A leucine on a loop of the target, hemmed in by both chains of an antibody, was the most distinctive residue of this site. The target was a bacterial 4Fe-4S ferredoxin-type domain-containing protein, possibly just one domain of it, and the binder was an antibody Fv. All structures and binding effects described here were computed, not measured.

Target: MRRVTPDTIAVVDLAVCDRCGLCLPLCPPEAIHLELNILTVDDATCTGCEKCVAPCPVGALAMTPLTPDSRLLTPSHAGR

Starting design: VH: QVQLVQSGAEVKKPGSSVKVSCKASGGSFSYYLFHWVRQAPGQGLEYLGYILPYYGLTNYNEKFKGRVTITADKSTSTAYMELSSLRSEDTAVYYCARRPGGGGGGGIGYWGQGTMVTVSS VL: DVVMTQSPLSLPVTLGQPASISCRSSQSLDDSYGGNALYWFQQRPGQSPRRLIYKISNRDSGVPDRFSGSGSGTDFTLKISRVEAEDVGVYYCMQSLPFPATFGQGTKLEIK

Structure prediction before any mutation:
Amino acid sequence: MRRVTPDTIAVVDLAVCDRCGLCLPLCPPEAIHLELNILTVDDATCTGCEKCVAPCPVGALAMTPLTPDSRLLTPSHAGR
Amino acid sequence: QVQLVQSGAEVKKPGSSVKVSCKASGGSFSYYLFHWVRQAPGQGLEYLGYILPYYGLTNYNEKFKGRVTITADKSTSTAYMELSSLRSEDTAVYYCARRPGGGGGGGIGYWGQGTMVTVSS
Amino acid sequence: DVVMTQSPLSLPVTLGQPASISCRSSQSLDDSYGGNALYWFQQRPGQSPRRLIYKISNRDSGVPDRFSGSGSGTDFTLKISRVEAEDVGVYYCMQSLPFPATFGQGTKLEIK
Repeated sequence: MRRVTPDTIAVVDLAVCDRCGLCLPLCPPEAIHLELNILTVDDATCTGCEKCVAPCPVGALAMTPLTPDSRLLTPSHAGR
Repeated sequence: QVQLVQSGAEVKKPGSSVKVSCKASGGSFSYYLFHWVRQAPGQGLEYLGYILPYYGLTNYNEKFKGRVTITADKSTSTAYMELSSLRSEDTAVYYCARRPGGGGGGGIGYWGQGTMVTVSS
Repeated sequence: DVVMTQSPLSLPVTLGQPASISCRSSQSLDDSYGGNALYWFQQRPGQSPRRLIYKISNRDSGVPDRFSGSGSGTDFTLKISRVEAEDVGVYYCMQSLPFPATFGQGTKLEIK
């Protein structure tokens, strides 16, 4: 059965995340960063592959729909 | 390319507050840390704190605890830094900065033009 | 807070000669992902800082290949293989592994 993947990115639940860093090497485009005591996922780099979600030992990562204001603003997409 | 455009220079009296804005264009806003860094005349760089706009999550350098507030308005892609109870030693250029994305990721990469805040009695 | 100590603080260099700037951290910046939250910035006179090197040794786009970074643990180095006139300015290292981010004192590079 084919599944249509929505345009989504990984988003971290910062209350659950223990900052172990195991997800960083799992992200091929390197969209995940752990610096300054915070784990972040950069929406412009994330491809929506979901490889980071299941391996998280505390379940801190989930896929969330991507909105236009989470991406590069251009004249053809100018809006807030 | 991401551009960060800051509000104009300010002259303030001791004991007052200043609020500096940083409007991001040409790039994503909500999922990136926006940092605030200052530089007193002829001096080095000093880190104030950050905001992650998606969560409204902030962290402040303990040196400025109780005096600095960082906010963001996602609808205008603008971060703000407010410093209260100003003293003459707060005279500095205040920079906002954003983490670059992707393979150049991590740290601080894109900087605003700076906002001079002069505190004089 | 992690203290970042640069040396030298003043670096007069003859055009075309190499330059080397040291940065030491008060604690190791190694992490399970390669110990790499160390950055170098250039600030030309009257300008905002510009990032040169990210994650110890990676040049940002548009940075000339005469700039290189190296190091691990607590000791890091920025090298300029042949100094040019446009390299005049102040150079800062920064760590962003633990909060807060901290900068070295700066190294002022001048042409003598």

Numbering is sequential along each chain shown. Binder residues carry H: for the heavy chain or L: for the light chain, and target residues have no prefix.

That leucine was Leu36. In the starting model, the light chain gathered around it and its neighbor Glu35, while the heavy chain covered hydrophobic strand residues such as Ile9, Val11 and Ile38 and reached the acidic Asp42 and Asp43. A script chose the mutations, applying each step to the best design so far.

## Step 1: Both CDR3 loops

H:p.Arg99Leu/L:p.Pro100Thr was strongly disfavored by the calculation. H:Arg99 had rested against His33, hydrogen bonded to Thr40 and formed a salt bridge with Asp42, whereas L:Pro100 only grazed Leu36. The variant could not be placed reliably on the target. Leucine cannot supply arginine's polar interactions, a plausible cause, but neither mutation was tested alone.

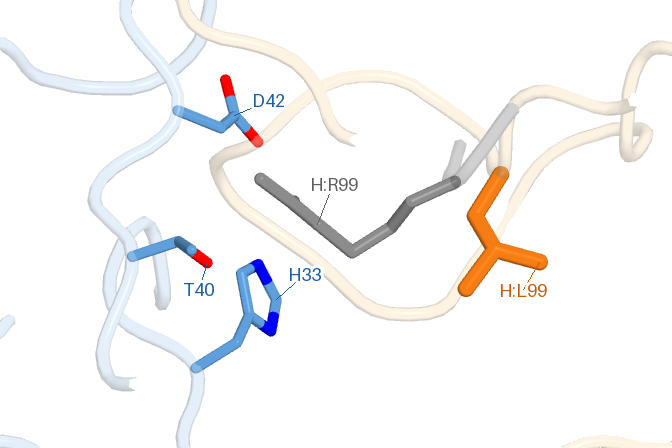
H:p.Arg99Leu laid onto the earlier pose, with the old side chain gray, the new one orange, and target His33, Thr40 and Asp42 blue. Here and below, any dashes link polar atoms that lie close in one sampled model; a bond that most other predictions lack is treated as absent in the text.

## Step 2: Valine in CDR-H1

H:p.Tyr31Val ranked worse than the starting design. The tyrosine had lain across Ile9 and Asp43, but valine reached only Asp43. Elsewhere, H:Tyr55 lost its packing against Val12, and the salt bridges to Asp42 and Glu35 disappeared. A short, branched side chain probably could not span this patch.

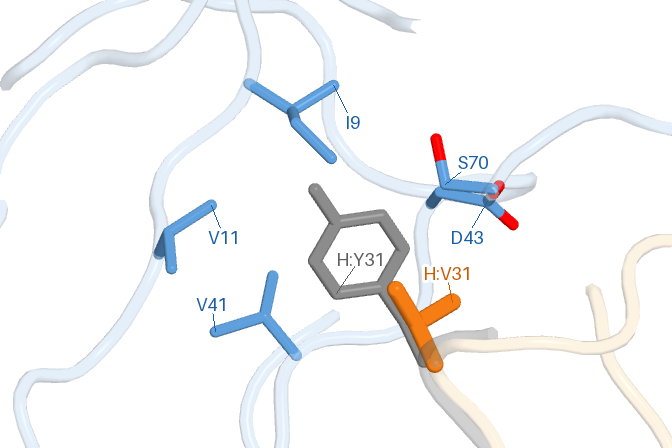
H:p.Tyr31Val with target Ile9, Val11 and Asp43.

## Step 3: A pair of arginines

H:p.Phe29Arg/H:p.Gly107Arg was predicted to be very harmful. H:Phe29 in CDR-H1 had no stable target contact, while the backbone of H:Gly107 in CDR-H3 had hydrogen bonded to Glu35. No dependable complex emerged. Either long, charged side chain might have distorted its loop.

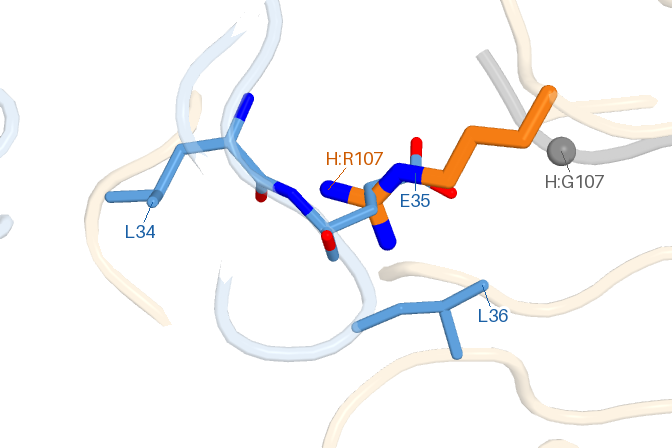
H:p.Gly107Arg laid onto the earlier pose, beside target Leu34, Glu35 and Leu36.

## Step 4: Trimming two aromatics

H:p.Tyr54Phe/L:p.Phe99Leu ranked far worse. H:Tyr54 in CDR-H2 had leaned on Val11, and L:Phe99 in CDR-L3 on Leu36. With a hydroxyl gone from one and the ring from the other, the binder's position became uncertain. This step alone could not tell which loss mattered.

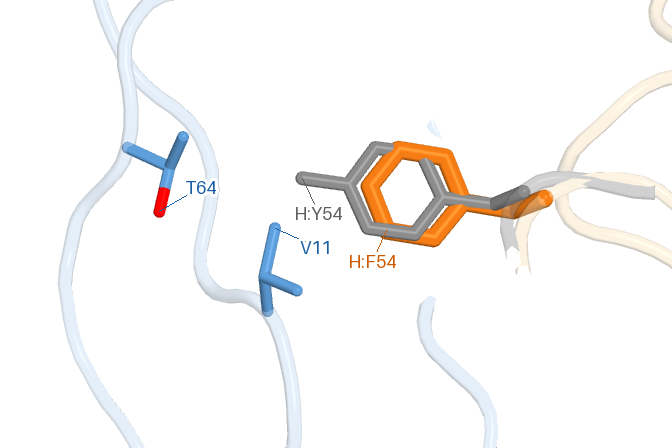
H:p.Tyr54Phe near target Val11 and Thr64.

## Step 5: Lysine at the rim

H:p.Gly27Lys was predicted to be neutral, so the starting design stayed. This CDR-H1 glycine had brushed Leu72, and lysine found no lasting partner. The salt bridge from L:Lys55 to Glu35 vanished too, suggesting that it contributed little.

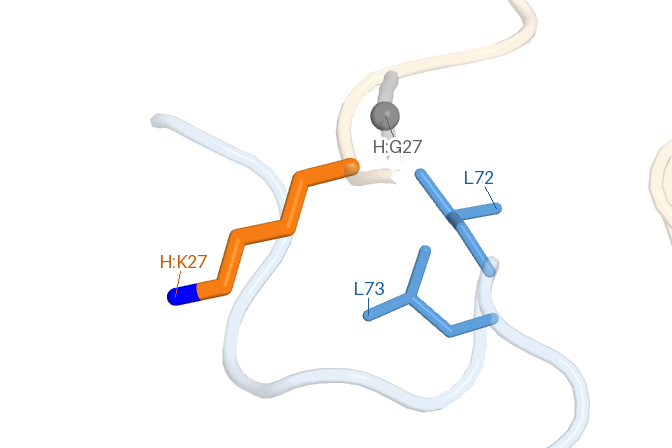
H:p.Gly27Lys with target Leu72 and Leu73.

## Step 6: Branched side chains in CDR-H1 and CDR-H2

H:p.Gly27Ile/H:p.Leu57Val was favored by the calculation and became the best design so far. H:Ile27 gave up glycine's faint contact with Leu72. H:Leu57 had packed against Ile38, and the shorter valine only skimmed Ile38 and Leu14.

The new contacts arose elsewhere: H:Leu52 settled against Ile38 and Thr40, and H:Leu33 reached Thr40, although the L:Lys55 salt bridge was lost. The pair may have let neighboring leucines sit closer to the target strand, but neither mutation can be credited separately. Both were carried forward.

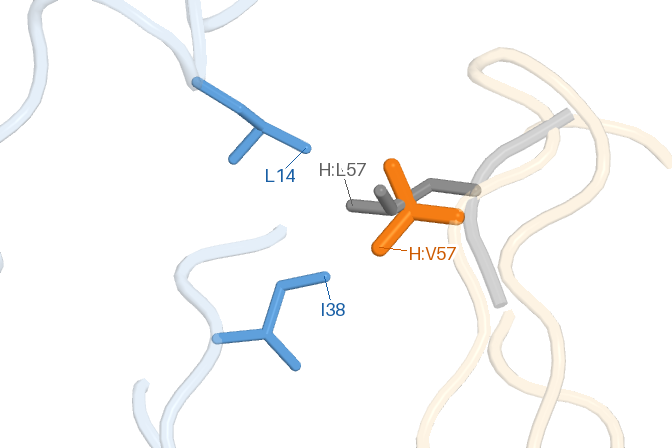
H:p.Leu57Val beside target Leu14 and Ile38.

## Step 7: Isoleucines in CDR-H2

H:p.Leu52Ile/H:p.Asn59Ile was predicted to diminish binding sharply. H:Leu52 had covered Ile38 and Thr40, while H:Asn59 lay at the fringe of Leu36. The variant had no trustworthy placement. Isoleucine branches nearer the backbone than leucine and may have spoiled the fit, though replacing the polar asparagine could also have been responsible.

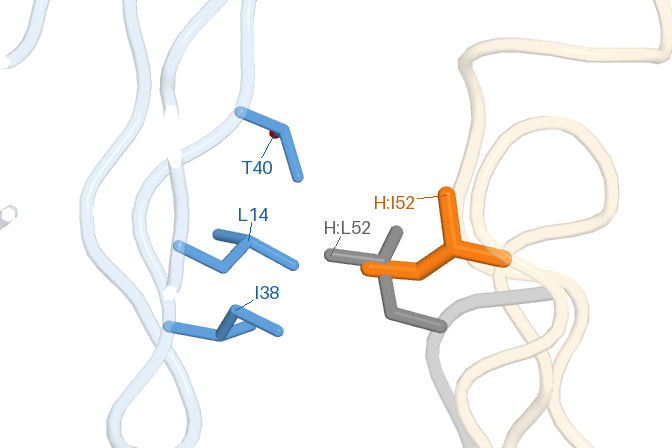
H:p.Leu52Ile with target Leu14, Ile38 and Thr40.

## Step 8: Histidine in CDR-L3

L:p.Leu97His was disfavored by the calculation. Both residues made the same main-chain hydrogen bond to the backbone of Leu36, so the local contacts did not explain the result. Farther away, L:Tyr33 stopped packing against Cys20, perhaps reflecting a disturbance of the neighboring loop.

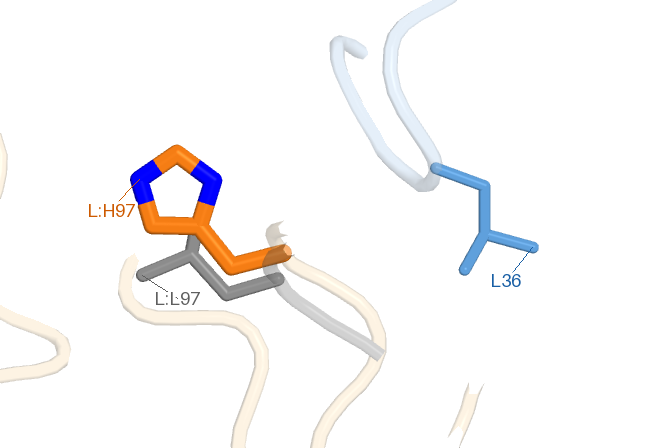
L:p.Leu97His next to target Leu36.

## Step 9: Rings in the light chain

L:p.Lys55Tyr/L:p.Ala101Phe was predicted to be highly deleterious. L:Lys55 in CDR-L2 had by now only a glancing contact with Glu35, as did L:Ala101 in CDR-L3 with Leu36. The modelled complex was too uncertain to read. Crowding by one or both new rings was a possible cause.

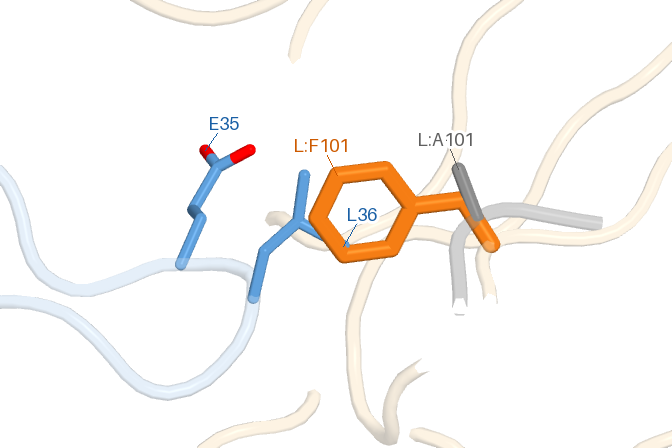
L:p.Ala101Phe laid onto the earlier pose, with target Glu35 and Leu36.

## Step 10: Phenylalanine in CDR-H1

H:p.Tyr31Phe was predicted to boost binding, and it joined the step 6 mutations in the best design so far. Phenylalanine kept tyrosine's contacts with Ile9 and Asp43 and added Val11. Together with the valine of step 2, this suggested that the ring supplied the necessary reach, while dropping the hydroxyl suited the hydrophobic surface of Ile9 and Val11.

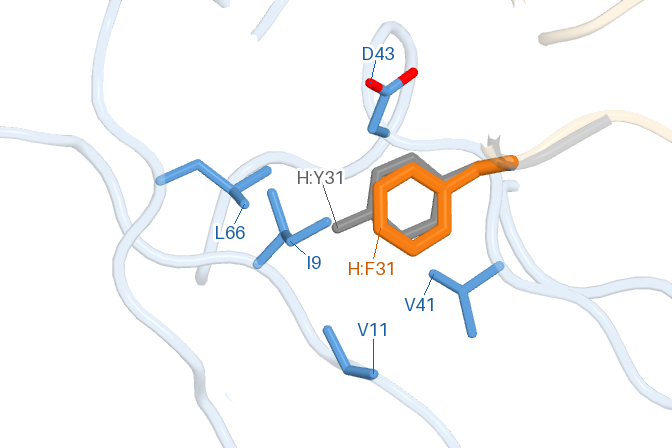
H:p.Tyr31Phe among target Ile9, Val11 and Asp43.

## Step 11: Leucine in CDR-L3

L:p.Phe99Leu ranked far worse than the best design so far. The phenylalanine had pressed against Leu36, and without it no convincing binding arrangement was found. Leucine is also hydrophobic, so the ring's size and flat face probably mattered. This mutation could have been enough to account for step 4.

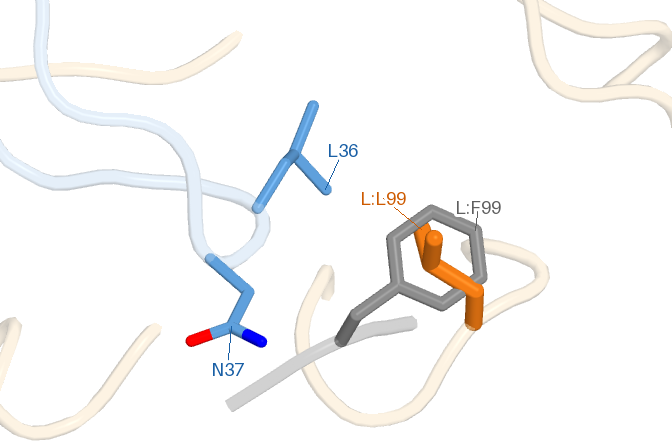
L:p.Phe99Leu beside target Leu36 and Asn37.

## Step 12: Polar swaps in the heavy chain

H:p.Ser28Thr/H:p.Gly107Asn was heavily disfavored by the calculation. H:Ser28 in CDR-H1, which by this stage hydrogen bonded to the backbone of Leu72, gave way to a threonine bonded to Asp43. H:Asn107 lay against Glu35 but lacked glycine's backbone hydrogen bond to it. The binder also shifted on the target, possibly to accommodate added bulk at either position.

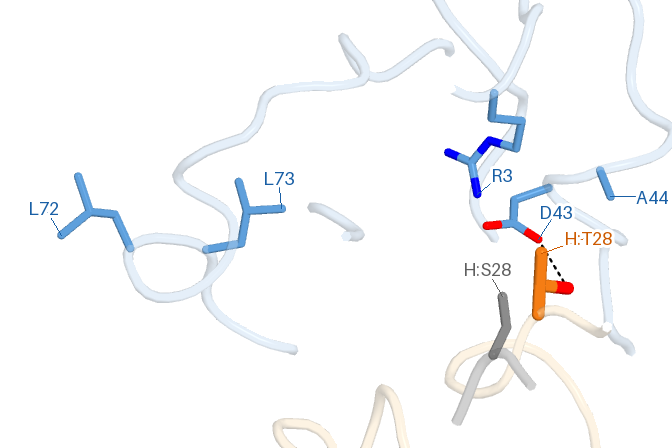
H:p.Ser28Thr with target Asp43, Ala44 and Leu72.

## Step 13: Asparagine in CDR-H2

H:p.Tyr55Asn was predicted to be harmful. Tyrosine had packed against Val12 and Leu14 while hydrogen bonding to the Val12 backbone. Asparagine scarcely reached Leu14, and H:Leu33 lost touch with Thr40. Although an amide can form hydrogen bonds, this one was probably too short to do either of the tyrosine's jobs.

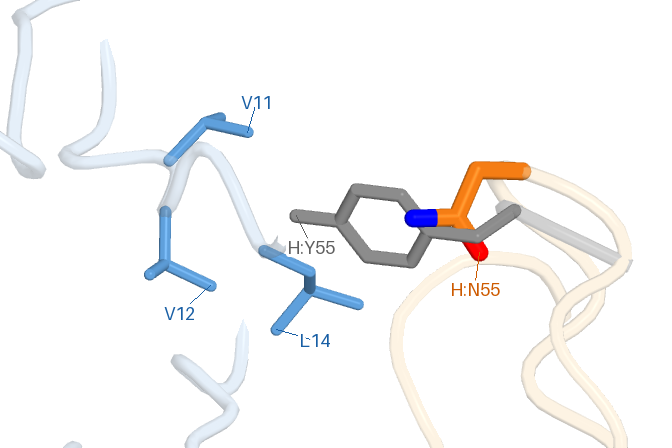
H:p.Tyr55Asn near target Val11, Val12 and Leu14.

## Step 14: An earlier pair on a new background

H:p.Tyr54Phe/L:p.Phe99Leu again ranked far worse. The original rings had still rested on Val11 and Leu36, respectively, and the variant once more lacked a reliable position. Since L:p.Phe99Leu had a similar effect alone, the result said little about the H:Tyr54 hydroxyl.

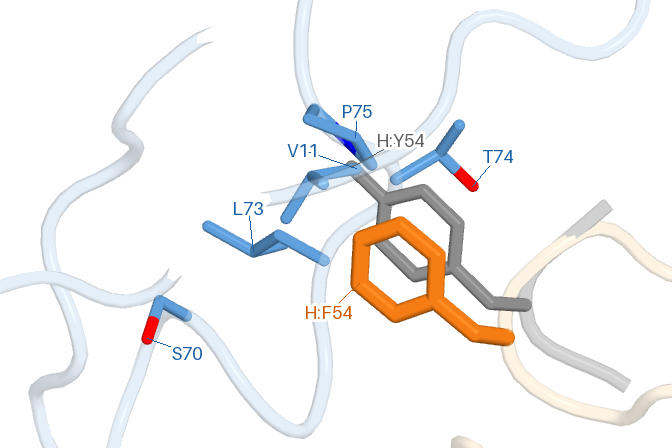
H:p.Tyr54Phe with target Val11, Ser70 and Leu73.

## Step 15: Arginine in CDR-H3

H:p.Gly107Arg was predicted to diminish binding greatly. Glycine's backbone hydrogen bond to Glu35 disappeared, and arginine made no persistent contact in return. The binder moved, with H:Arg99 gaining a hydrogen bond to His33 and L:Tyr33 leaving Leu24. Placing a positive charge near a glutamate did not produce a salt bridge here. Consistent with steps 3 and 12, the loop seemed to need glycine's small size or backbone freedom.

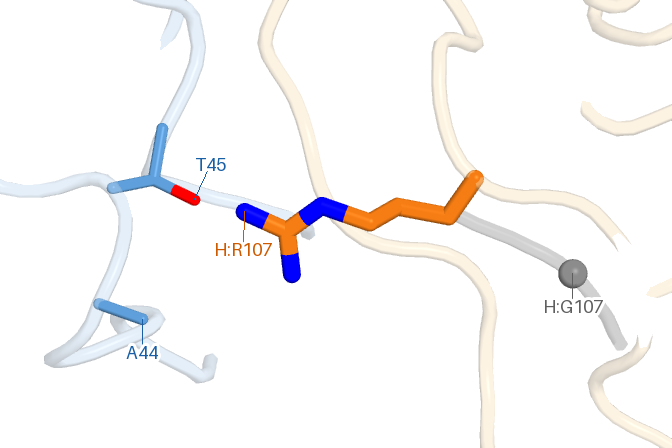
H:p.Gly107Arg with the old binder laid onto the new pose, near target Ala44 and Thr45.

## Step 16: Isoleucine in CDR-L1

L:p.Ala37Ile was predicted to be harmless but no help, and was not kept. Isoleucine sat against Glu35 as alanine had, while H:Gly102 lost a backbone hydrogen bond to Asp42. There appeared to be room for extra hydrocarbon, but little reward for it beside a charged residue.

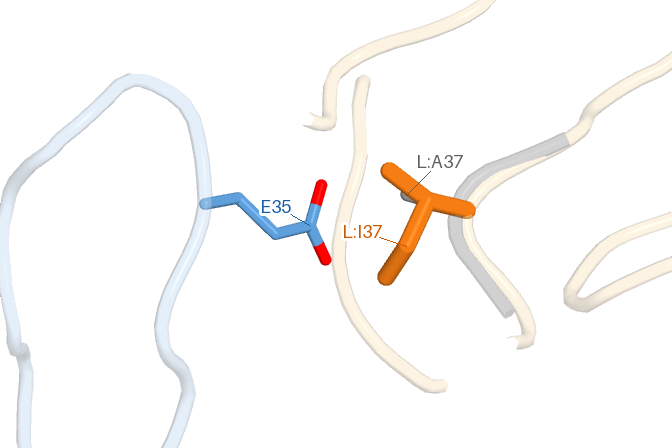
L:p.Ala37Ile next to target Glu35.

## Step 17: Asparagine in CDR-H1

H:p.Ser28Asn was predicted to be severely deleterious. Asparagine exchanged serine's hydrogen bond to the Leu72 backbone for packing and a hydrogen bond with Asp43. Threonine had switched partners likewise in step 12, so serine's compactness or its link to Leu72 may have mattered. The contacts alone did not explain so large a penalty.

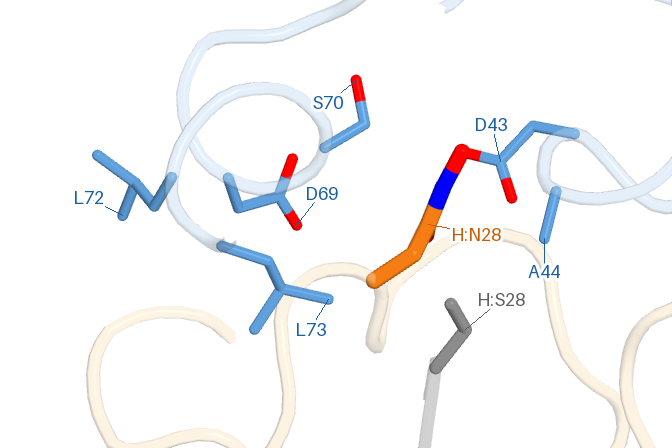
H:p.Ser28Asn among target Asp43, Ala44 and Leu72.

## Step 18: Tryptophan in CDR-H1

H:p.Tyr32Trp ranked about the same as the best design so far and was not carried forward. Both rings lay against Asp42, but tyrosine's hydrogen bond to the Ala44 backbone was replaced by tryptophan's to Asp43. H:Gly102 also lost its bond to Asp42. Gains and losses may have roughly cancelled.

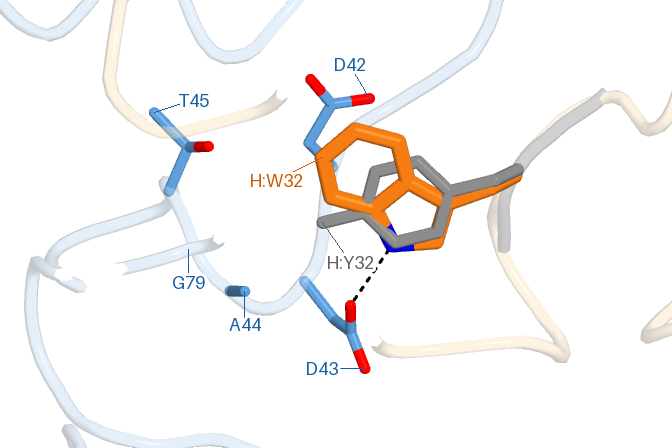
H:p.Tyr32Trp with target Asp42, Asp43 and Ala44.

The best design overall came from step 10 and carried H:p.Gly27Ile/H:p.Tyr31Phe/H:p.Leu57Val. It ranked far better than the start, and its interface was predicted with confidence.

Final design: VH: QVQLVQSGAEVKKPGSSVKVSCKASGISFSFYLFHWVRQAPGQGLEYLGYILPYYGVTNYNEKFKGRVTITADKSTSTAYMELSSLRSEDTAVYYCARRPGGGGGGGIGYWGQGTMVTVSS VL: DVVMTQSPLSLPVTLGQPASISCRSSQSLDDSYGGNALYWFQQRPGQSPRRLIYKISNRDSGVPDRFSGSGSGTDFTLKISRVEAEDVGVYYCMQSLPFPATFGQGTKLEIK

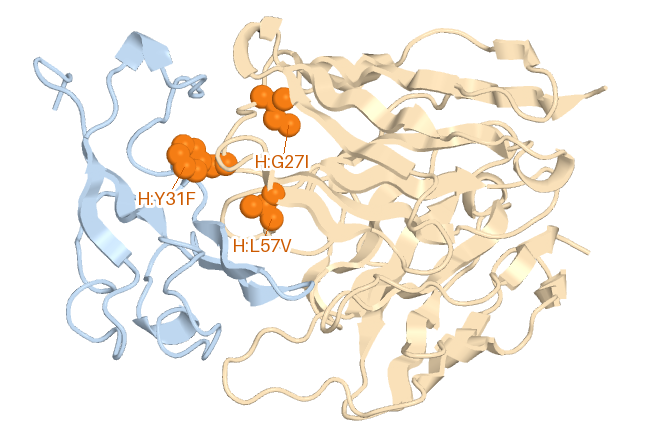
The whole final complex, with the target pale blue, the binder pale orange and the side chains that differ from the start as orange spheres.

## What this target wants from a binder

The predictions favored aromatic rings on the target's hydrophobic patches: H:Phe31 across Ile9 and Val11, H:Tyr55 on Val12 and Leu14 with a hydrogen bond to the backbone, and L:Phe99 against Leu36. A smaller, nonaromatic replacement ranked worse at each. Over Ile38 and Thr40, the preferred design packed H:Leu33 and H:Leu52, an arrangement completed when H:Ile27 and H:Val57 arrived together.

Around Glu35 and Leu36, that design kept hydrogen bonds from L:Tyr39, L:Ser96 and the backbones of L:Leu97 and H:Gly107. The calculation preferred small residues at H:Gly107 and H:Ser28. H:Arg99, on His33 and Thr40, also looked worth keeping, though it was only changed as part of a pair.

Extra bulk at L:Ala37 or H:Tyr32 was tolerated without predicted benefit, and no added positive charge was favored. The predictions argued most strongly against removing the ring beside Leu36 and against enlarging H:Ser28 or H:Gly107.